# Reading a nanobody interface on LpqN

The starting design was a 120-residue nanobody set against a strand-and-loop surface of LpqN, a lipoprotein from Mycobacteriaceae.

Target sequence: MTTTPRTRNLAAVTLLVTALAATACDHQVGVPSASSSAPAVLAPPTPPTTTSKASSTPAKAPQQPLDYTRLLLEGRDISSATDTYTAQPATPNPGTKTGAEVLLVNSDQTKAVNILLAALPDPAAAPSALQEAQANLATAVTGGQPQPFPVGSGGTVVSGTSPDGTKSVTVLLFTEGAALARIEFDGVPGQPAVRDFVTNVGQKQDIALRVGLGTTNGPA

Starting nanobody: QVQLQESGGGLVQAGGSLRLSCAASGSSISIYIVGWYRQAPGKQRELLASITPRDDTYYADSVKDRFTISRDNAKNTVYLQINSLKPEDTAVYYCNSLRIGPNGKPDNYWGQGTQVTVSS

The predicted pose of the binder on its target:
């Protein structure tokens, strides 16, 4: 039996975010791909018409980009009278993709909650981002089937075991505006995270995204 | 690092009992989730029971009225009492220790296993 560190689905979410984030940041999408030269070019020589400037704007440098680490839940947000969680230092822009990640571990180190937030180029990218993340769930959790879940947009949950069989695992996926959230609940083998806990954590993270992304105040 | 060694297996008649031991060295067993698993030839390894540092226990439905897990921190050992044994309980029995560490690297260790053979 191999001792296997938990494989984070960061790579899968990162790939999803890479495909989307490489196009733009949410508030700083300034350059449409309609740059000046393209047309005619169905002959496709390579100059992509688009786009003289791959980055959406150099002006992004003077803007203060949204700091996704401030959108992550903290230990006090998910702790209870019977179970205290402490957040480890957050990782900004994991895998060089805009977003944030944090691991929260309970005091006796028998449970963990991993929260990955990934920026999308705009809210319209949310359905395809969610579909891609759902397609990768089997690498993190075995023995369960995806089910709808009442968190955010497109909320989806899978509960089962880690691939090596030593942990219970529940993964929750959802979107809020131009953000994808992946929350993994790891715990004692045979004792999956309680549905109310998964719901509570997911809803709190969704609220934090809704408030912190400023989507109700309109685009920058 | 914790190292685990199972013992207490052997040949037993149906209806009999054994007590399996999972002795730890190198670290205290008291800080780990400890699970007992078994694997029969050609089958996947299955979780039978676990115990947490707070002494919360879990049992698989297939064994929960016959098996009992316990921990003795003074001996640095976790036990599995297996009663009313049946021929289908024949397998190699393994213990596993797990902690979800704050550095993101779980401490996940297996013993080498002990054979239990139940004769009909």

All structures and outcomes here were computed, and none was measured. Numbering runs sequentially along each chain, without an antibody scheme.

In CDR3, binder I100 formed a backbone hydrogen bond with target Q109 and packed against target T110, K111 and D186. Binder I33 in CDR1, T52 and Y58 in CDR2, and framework L47 covered the target's V188–Q191 loop. Binder Y37, L98, N108 and W110 met the target's D164–K167 stretch.

## The loops around target Q109 and V188

In step 1, placing T52Y+I100Y+P102L in the starting design shifted predicted binding sharply for the worse. Binder T52 had rested on target V188 and I100 against the Q109–K111 segment, while P102 only grazed the surface. Larger side chains may have crowded these sites, but no reliable pose emerged to show which mattered.

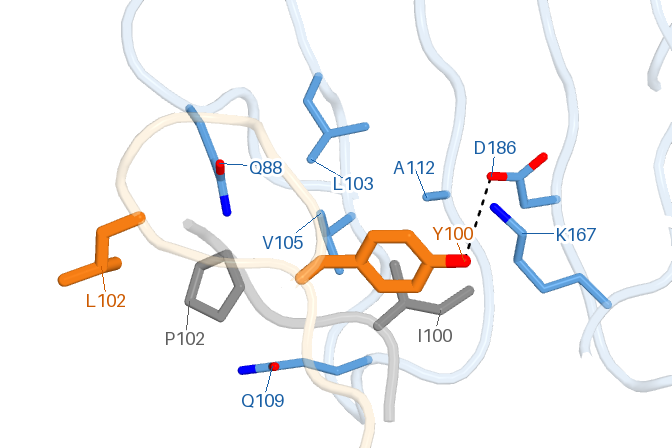
I100Y and P102L near target V105, Q109 and D186, with old side chains gray, new ones orange and target residues blue. Only one of the repeated predictions is pictured each time, with dashes for its possible hydrogen bonds; the text counts only contacts that most of the models share.

In step 2, I33L+Y58H+G101N appeared highly detrimental to predicted binding. Binder I33 had packed against target T110, V188 and P189, Y58 against G190 and Q191, and G101 had brushed L103, V105 and Q109. The variant could not be placed with confidence, leaving the cause open.

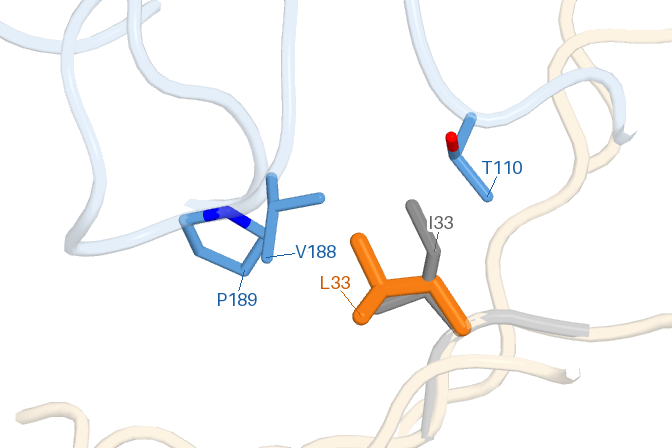
I33L, laid onto the earlier pose, beside target T110, V188 and P189.

With R99Y+I100R+P102T in step 3, the binder was predicted to hold the target far less firmly. These substitutions replaced R99, which had hydrogen-bonded to target Q109, and put a positive charge where I100 had touched target K111. Either could have hurt, but no dependable pose was found.

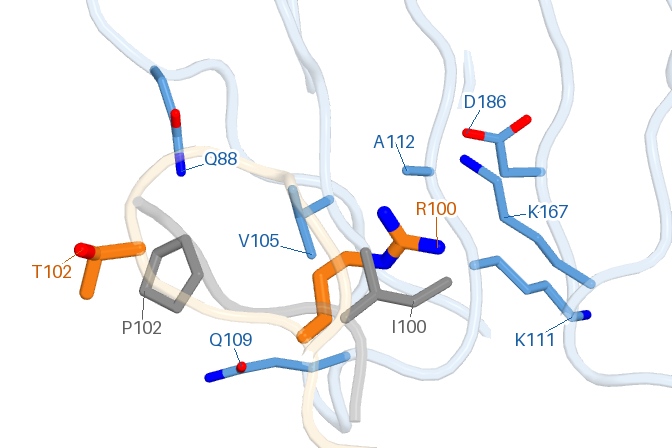
I100R and P102T near target Q109, K111, K167 and D186.

## The CDR3 base beside target D164

With N108D in step 4, the modelled binder appeared to bind much less tightly. Binder N108 had hydrogen-bonded to target D164 and T166. The aspartate lost those bonds and sat close to the like-charged D164. Repulsion plausibly outweighed its new salt bridge to target R6.

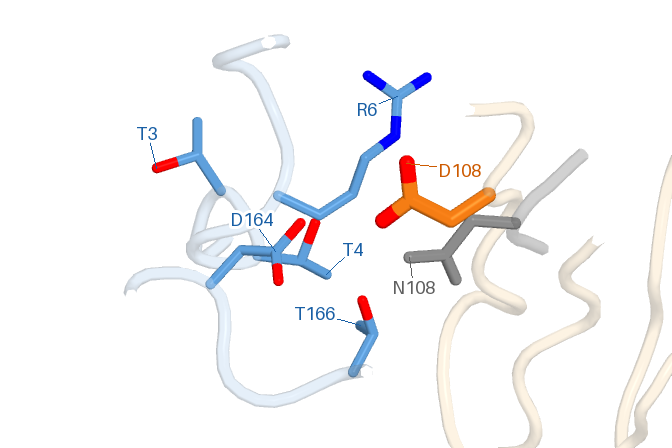
N108D with target R6, D164 and T166.

Swapping in N108S at step 5 gave a stronger predicted binder, which became the current lead. Serine also gave up the hydrogen bonds, only skimming target D164 and T166, so they seemed dispensable. A small, neutral side chain may have let the loop settle: the pose shifted, and binder I100 gained packing against target G187.

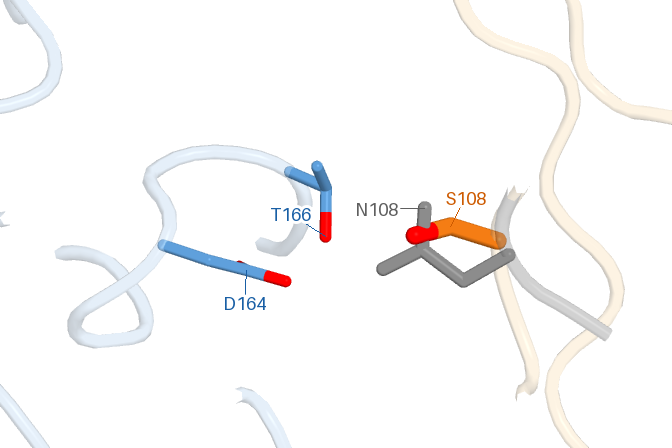
N108S beside target D164 and T166, with the old binder laid onto the new pose.

## Across the CDR2 and CDR3 faces

Judged against the current lead, S50Y+L98D+G101T in step 6 had a far looser predicted hold. Binder S50 had lain lightly against target V188 and P189, L98 had packed on K167, and G101 had skirted L103, V105 and Q109. Added bulk or lost hydrophobic packing could explain this, though no trustworthy pose was available to check.

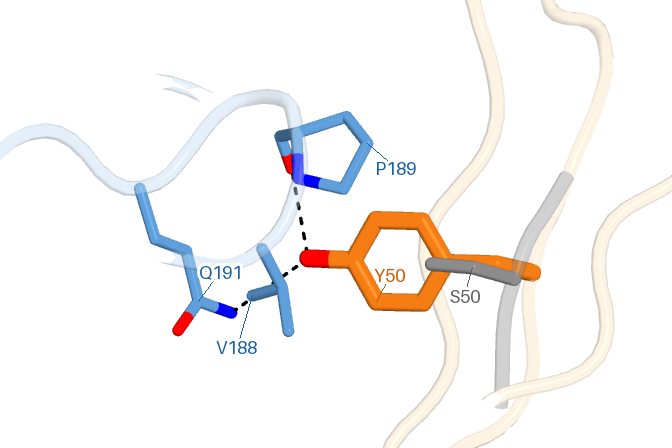
S50Y near target V188, P189 and Q191.

In step 7, Y32F+I100F+G104R shifted predicted binding favorably and became the current lead. Binder F100 kept the isoleucine's contacts, by then including target A112 and K167, and added packing and further backbone hydrogen bonding with Q109. A flat, nonpolar ring can lie well along the hydrocarbon portions of lysine and glutamine. Binder R104 formed a salt bridge with target E101, where glycine had made no steady contact, while position 32 remained uninvolved. As the pose shifted, binder P106 replaced L98 against target K167. The gain could not be assigned to any single substitution.

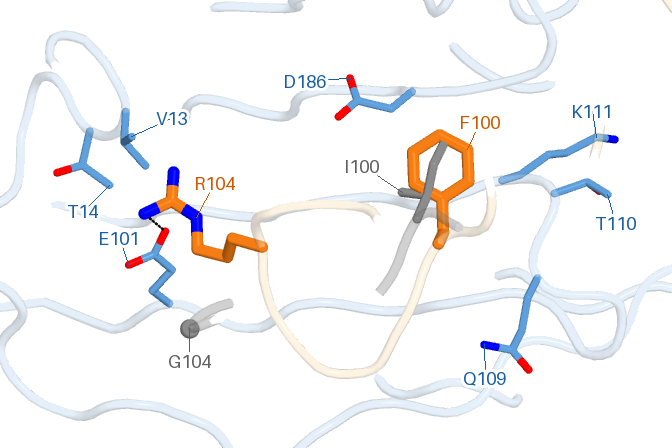
I100F and G104R with target E101, Q109, K111 and D186.

In step 8, T57W appeared inconsequential for predicted binding and was not kept. Threonine and tryptophan alike only grazed target Q191. In a shifted pose, binder R54 gained packing on target D108 while binder Y58 lost it on Q191, perhaps an even trade.

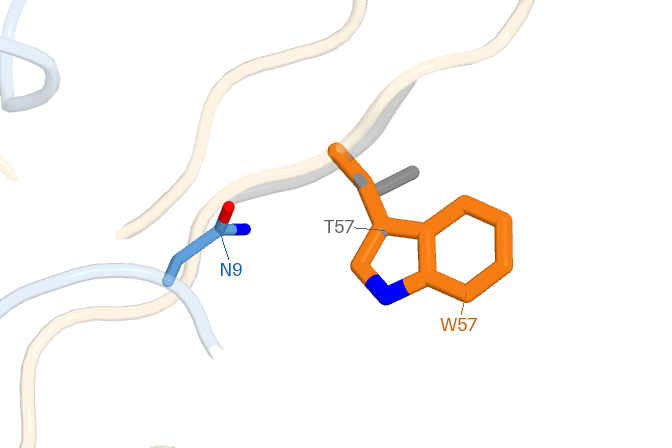
T57W and target N9, with the old binder laid onto the new pose.

With P106V in step 9, the binder was predicted to hold the target less firmly. Valine scarcely reached target K167, against which proline had packed. Binder L98 regained that contact as the pose moved, apparently without compensating. Proline's ring may also have helped hold CDR3 in shape.

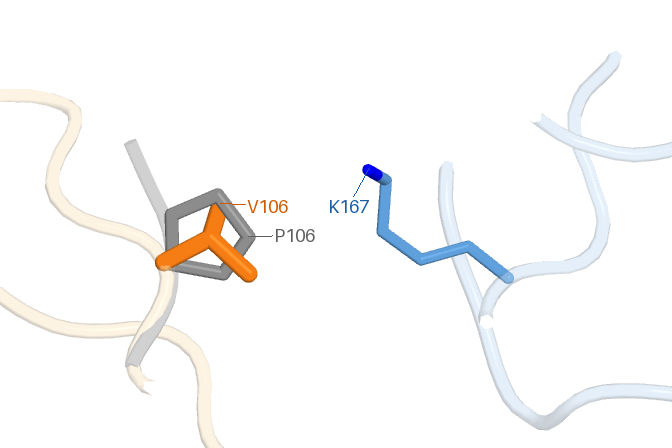
P106V beside target K167, with the old binder laid onto the new pose.

With Y58K in step 10, the modelled binder appeared to bind less tightly. Lysine kept the tyrosine's packing on target Q191 but lost G190. The pose also shifted: binder P106 left target K167, and binder D107 formed a salt bridge with that lysine while nearing the like-charged target D186. The cost may have come from this rearrangement.

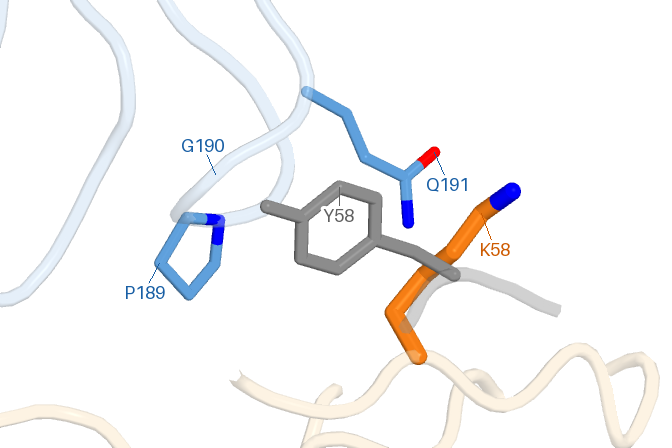
Y58K beside target P189, G190 and Q191.

## The CDR3 tip and the CDR2 rim

Swapping in F100K at step 11 gave a far weaker predicted binder, with no reliable pose. Phenylalanine had packed against target K111 and K167, among others. A lysine there would lose the ring's surface and bring like charges together, which target D186 presumably could not offset.

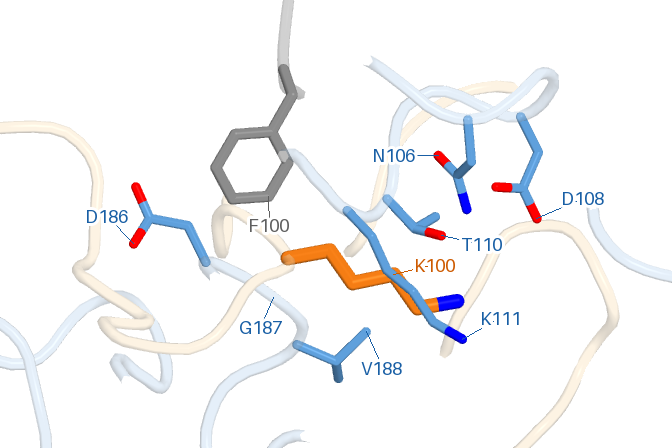
F100K, laid onto the earlier pose, near target T110, K111 and D186.

Judged against the current lead, R54K+N103R+D107S in step 12 had a firmer predicted hold and took its place. Binder K54 packed on target D108, where arginine had formed a salt bridge. Binder position 103 still only brushed target L103, and position 107 made no steady contact before or after. These contacts did not explain the gain.

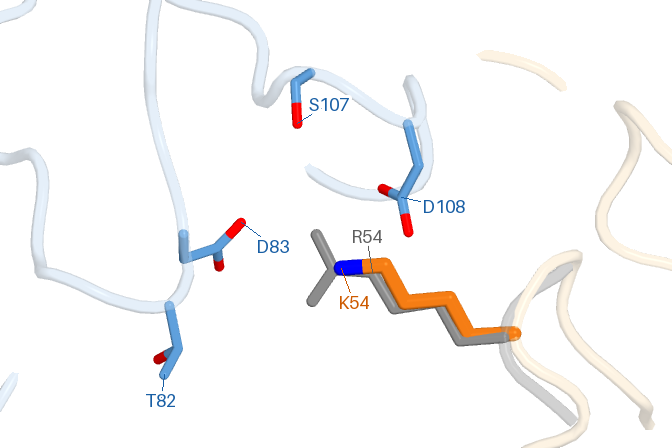
R54K near target T82, D83 and D108.

In step 13, placing F100R in the current lead shifted predicted binding sharply for the worse. The phenylalanine's broad packing gave way to a complex that could not be modelled confidently. Together with F100K, this suggested that the site between target K111 and K167 disfavored a long, positively charged side chain.

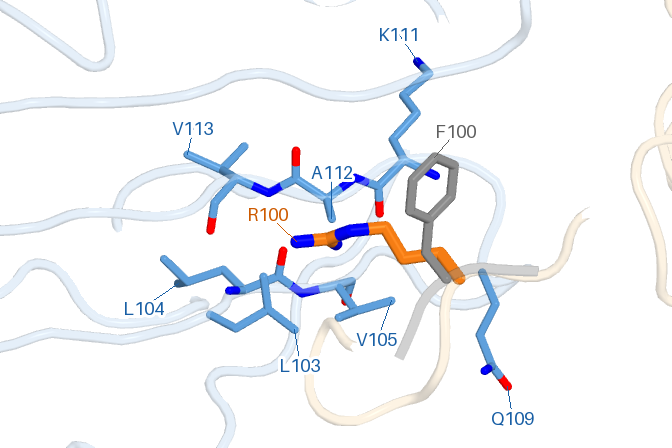
F100R, laid onto the earlier pose, near target Q109, K111 and A112.

In step 14, R104K appeared to make no real difference to predicted binding, and arginine stayed. In the current lead, binder R104 now hydrogen-bonded to target N114 and formed salt bridges with E184 and D186, close to the like-charged R182. Lysine paired with target E101 instead. With several acidic partners available, positive charge may have mattered more than exact geometry.

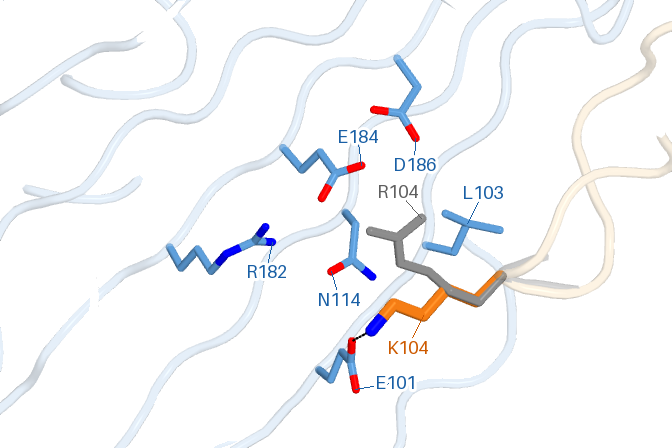
R104K among target E101, N114, R182, E184 and D186.

With S50G+T52V+F100W in step 15, the binder was predicted to hold the target far less firmly. Binder W100 packed broadly and hydrogen-bonded to target D186, but lost the backbone bonds to Q109. Binder G50 made no steady contact, and V52 moved from target V188 to T110. In the shifted pose, binder I33 left T110 and V188, and binder Y37 lost its bond to target G165. New packing by Y37 and Y58 apparently did not compensate. The larger ring may have displaced the loop, but it was not tested alone.

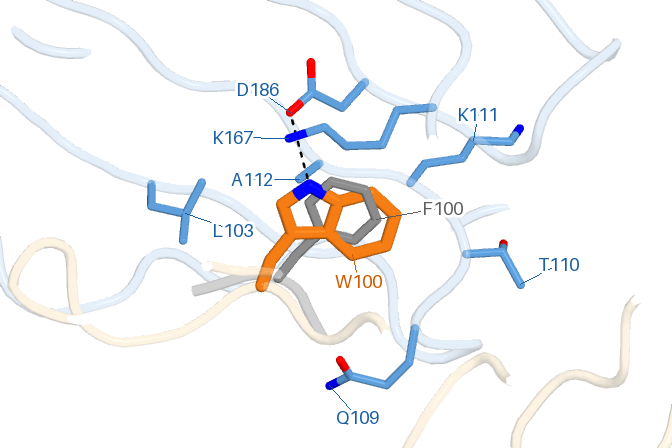
F100W near target Q109, K111, K167 and D186, with the old binder laid onto the new pose.

With Y58R in step 16, the modelled binder appeared to bind just as tightly, and tyrosine was retained. The pose shifted, and arginine kept target Q191 while losing G190, as lysine had. Losing G190 alone was therefore unlikely to explain the Y58K result.

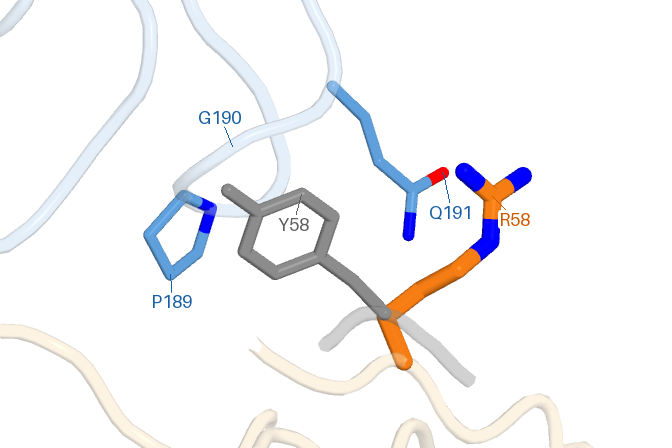
Y58R beside target P189, G190 and Q191.

## What LpqN wants from a binder

The best design came from step 12 and carried Y32F+R54K+I100F+N103R+G104R+D107S+N108S. Its interface was confidently modelled, and its predicted binding was far better than the start's.

Final nanobody: QVQLQESGGGLVQAGGSLRLSCAASGSSISIFIVGWYRQAPGKQRELLASITPKDDTYYADSVKDRFTISRDNAKNTVYLQINSLKPEDTAVYYCNSLRFGPRRKPSSYWGQGTQVTVSS

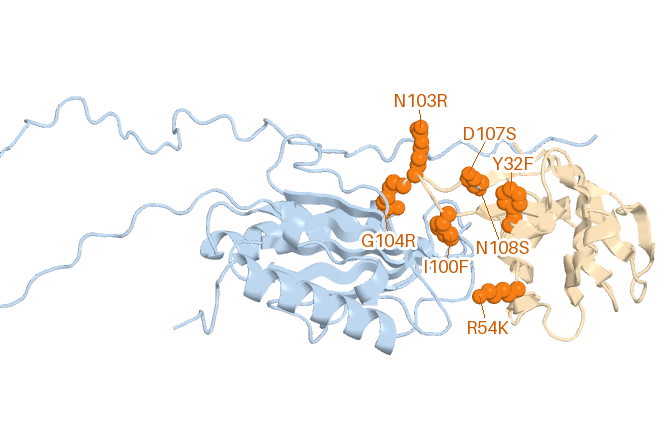
The whole final complex, target pale blue and binder pale orange, with side chains that differ from the start as orange spheres.

The predictions favored an interface centered on binder position 100, with a nonpolar side chain, phenylalanine in the best design, and a backbone bonded to target Q109. Binder R99 and G101 also bonded to that glutamine. Around this center, they favored arginine or lysine at 104 facing the target's acidic strands, proline at 106 against target K167, and a small, neutral serine at 108.

Binder I33, L47, T52 and P53 supplied packing around target T110, V188 and P189, while Y37 and W110 met target G165 and T166, though none was tested alone. Position 58 accepted tyrosine or arginine against target Q191, and extra bulk at 57 brought no benefit.

The predictions argued most strongly against positive charge at binder 100 and negative charge at 108, and less strongly against valine at 106 or lysine at 58. Tyrosine and tryptophan at 100 fared badly only in combinations, so their individual effects remained unknown.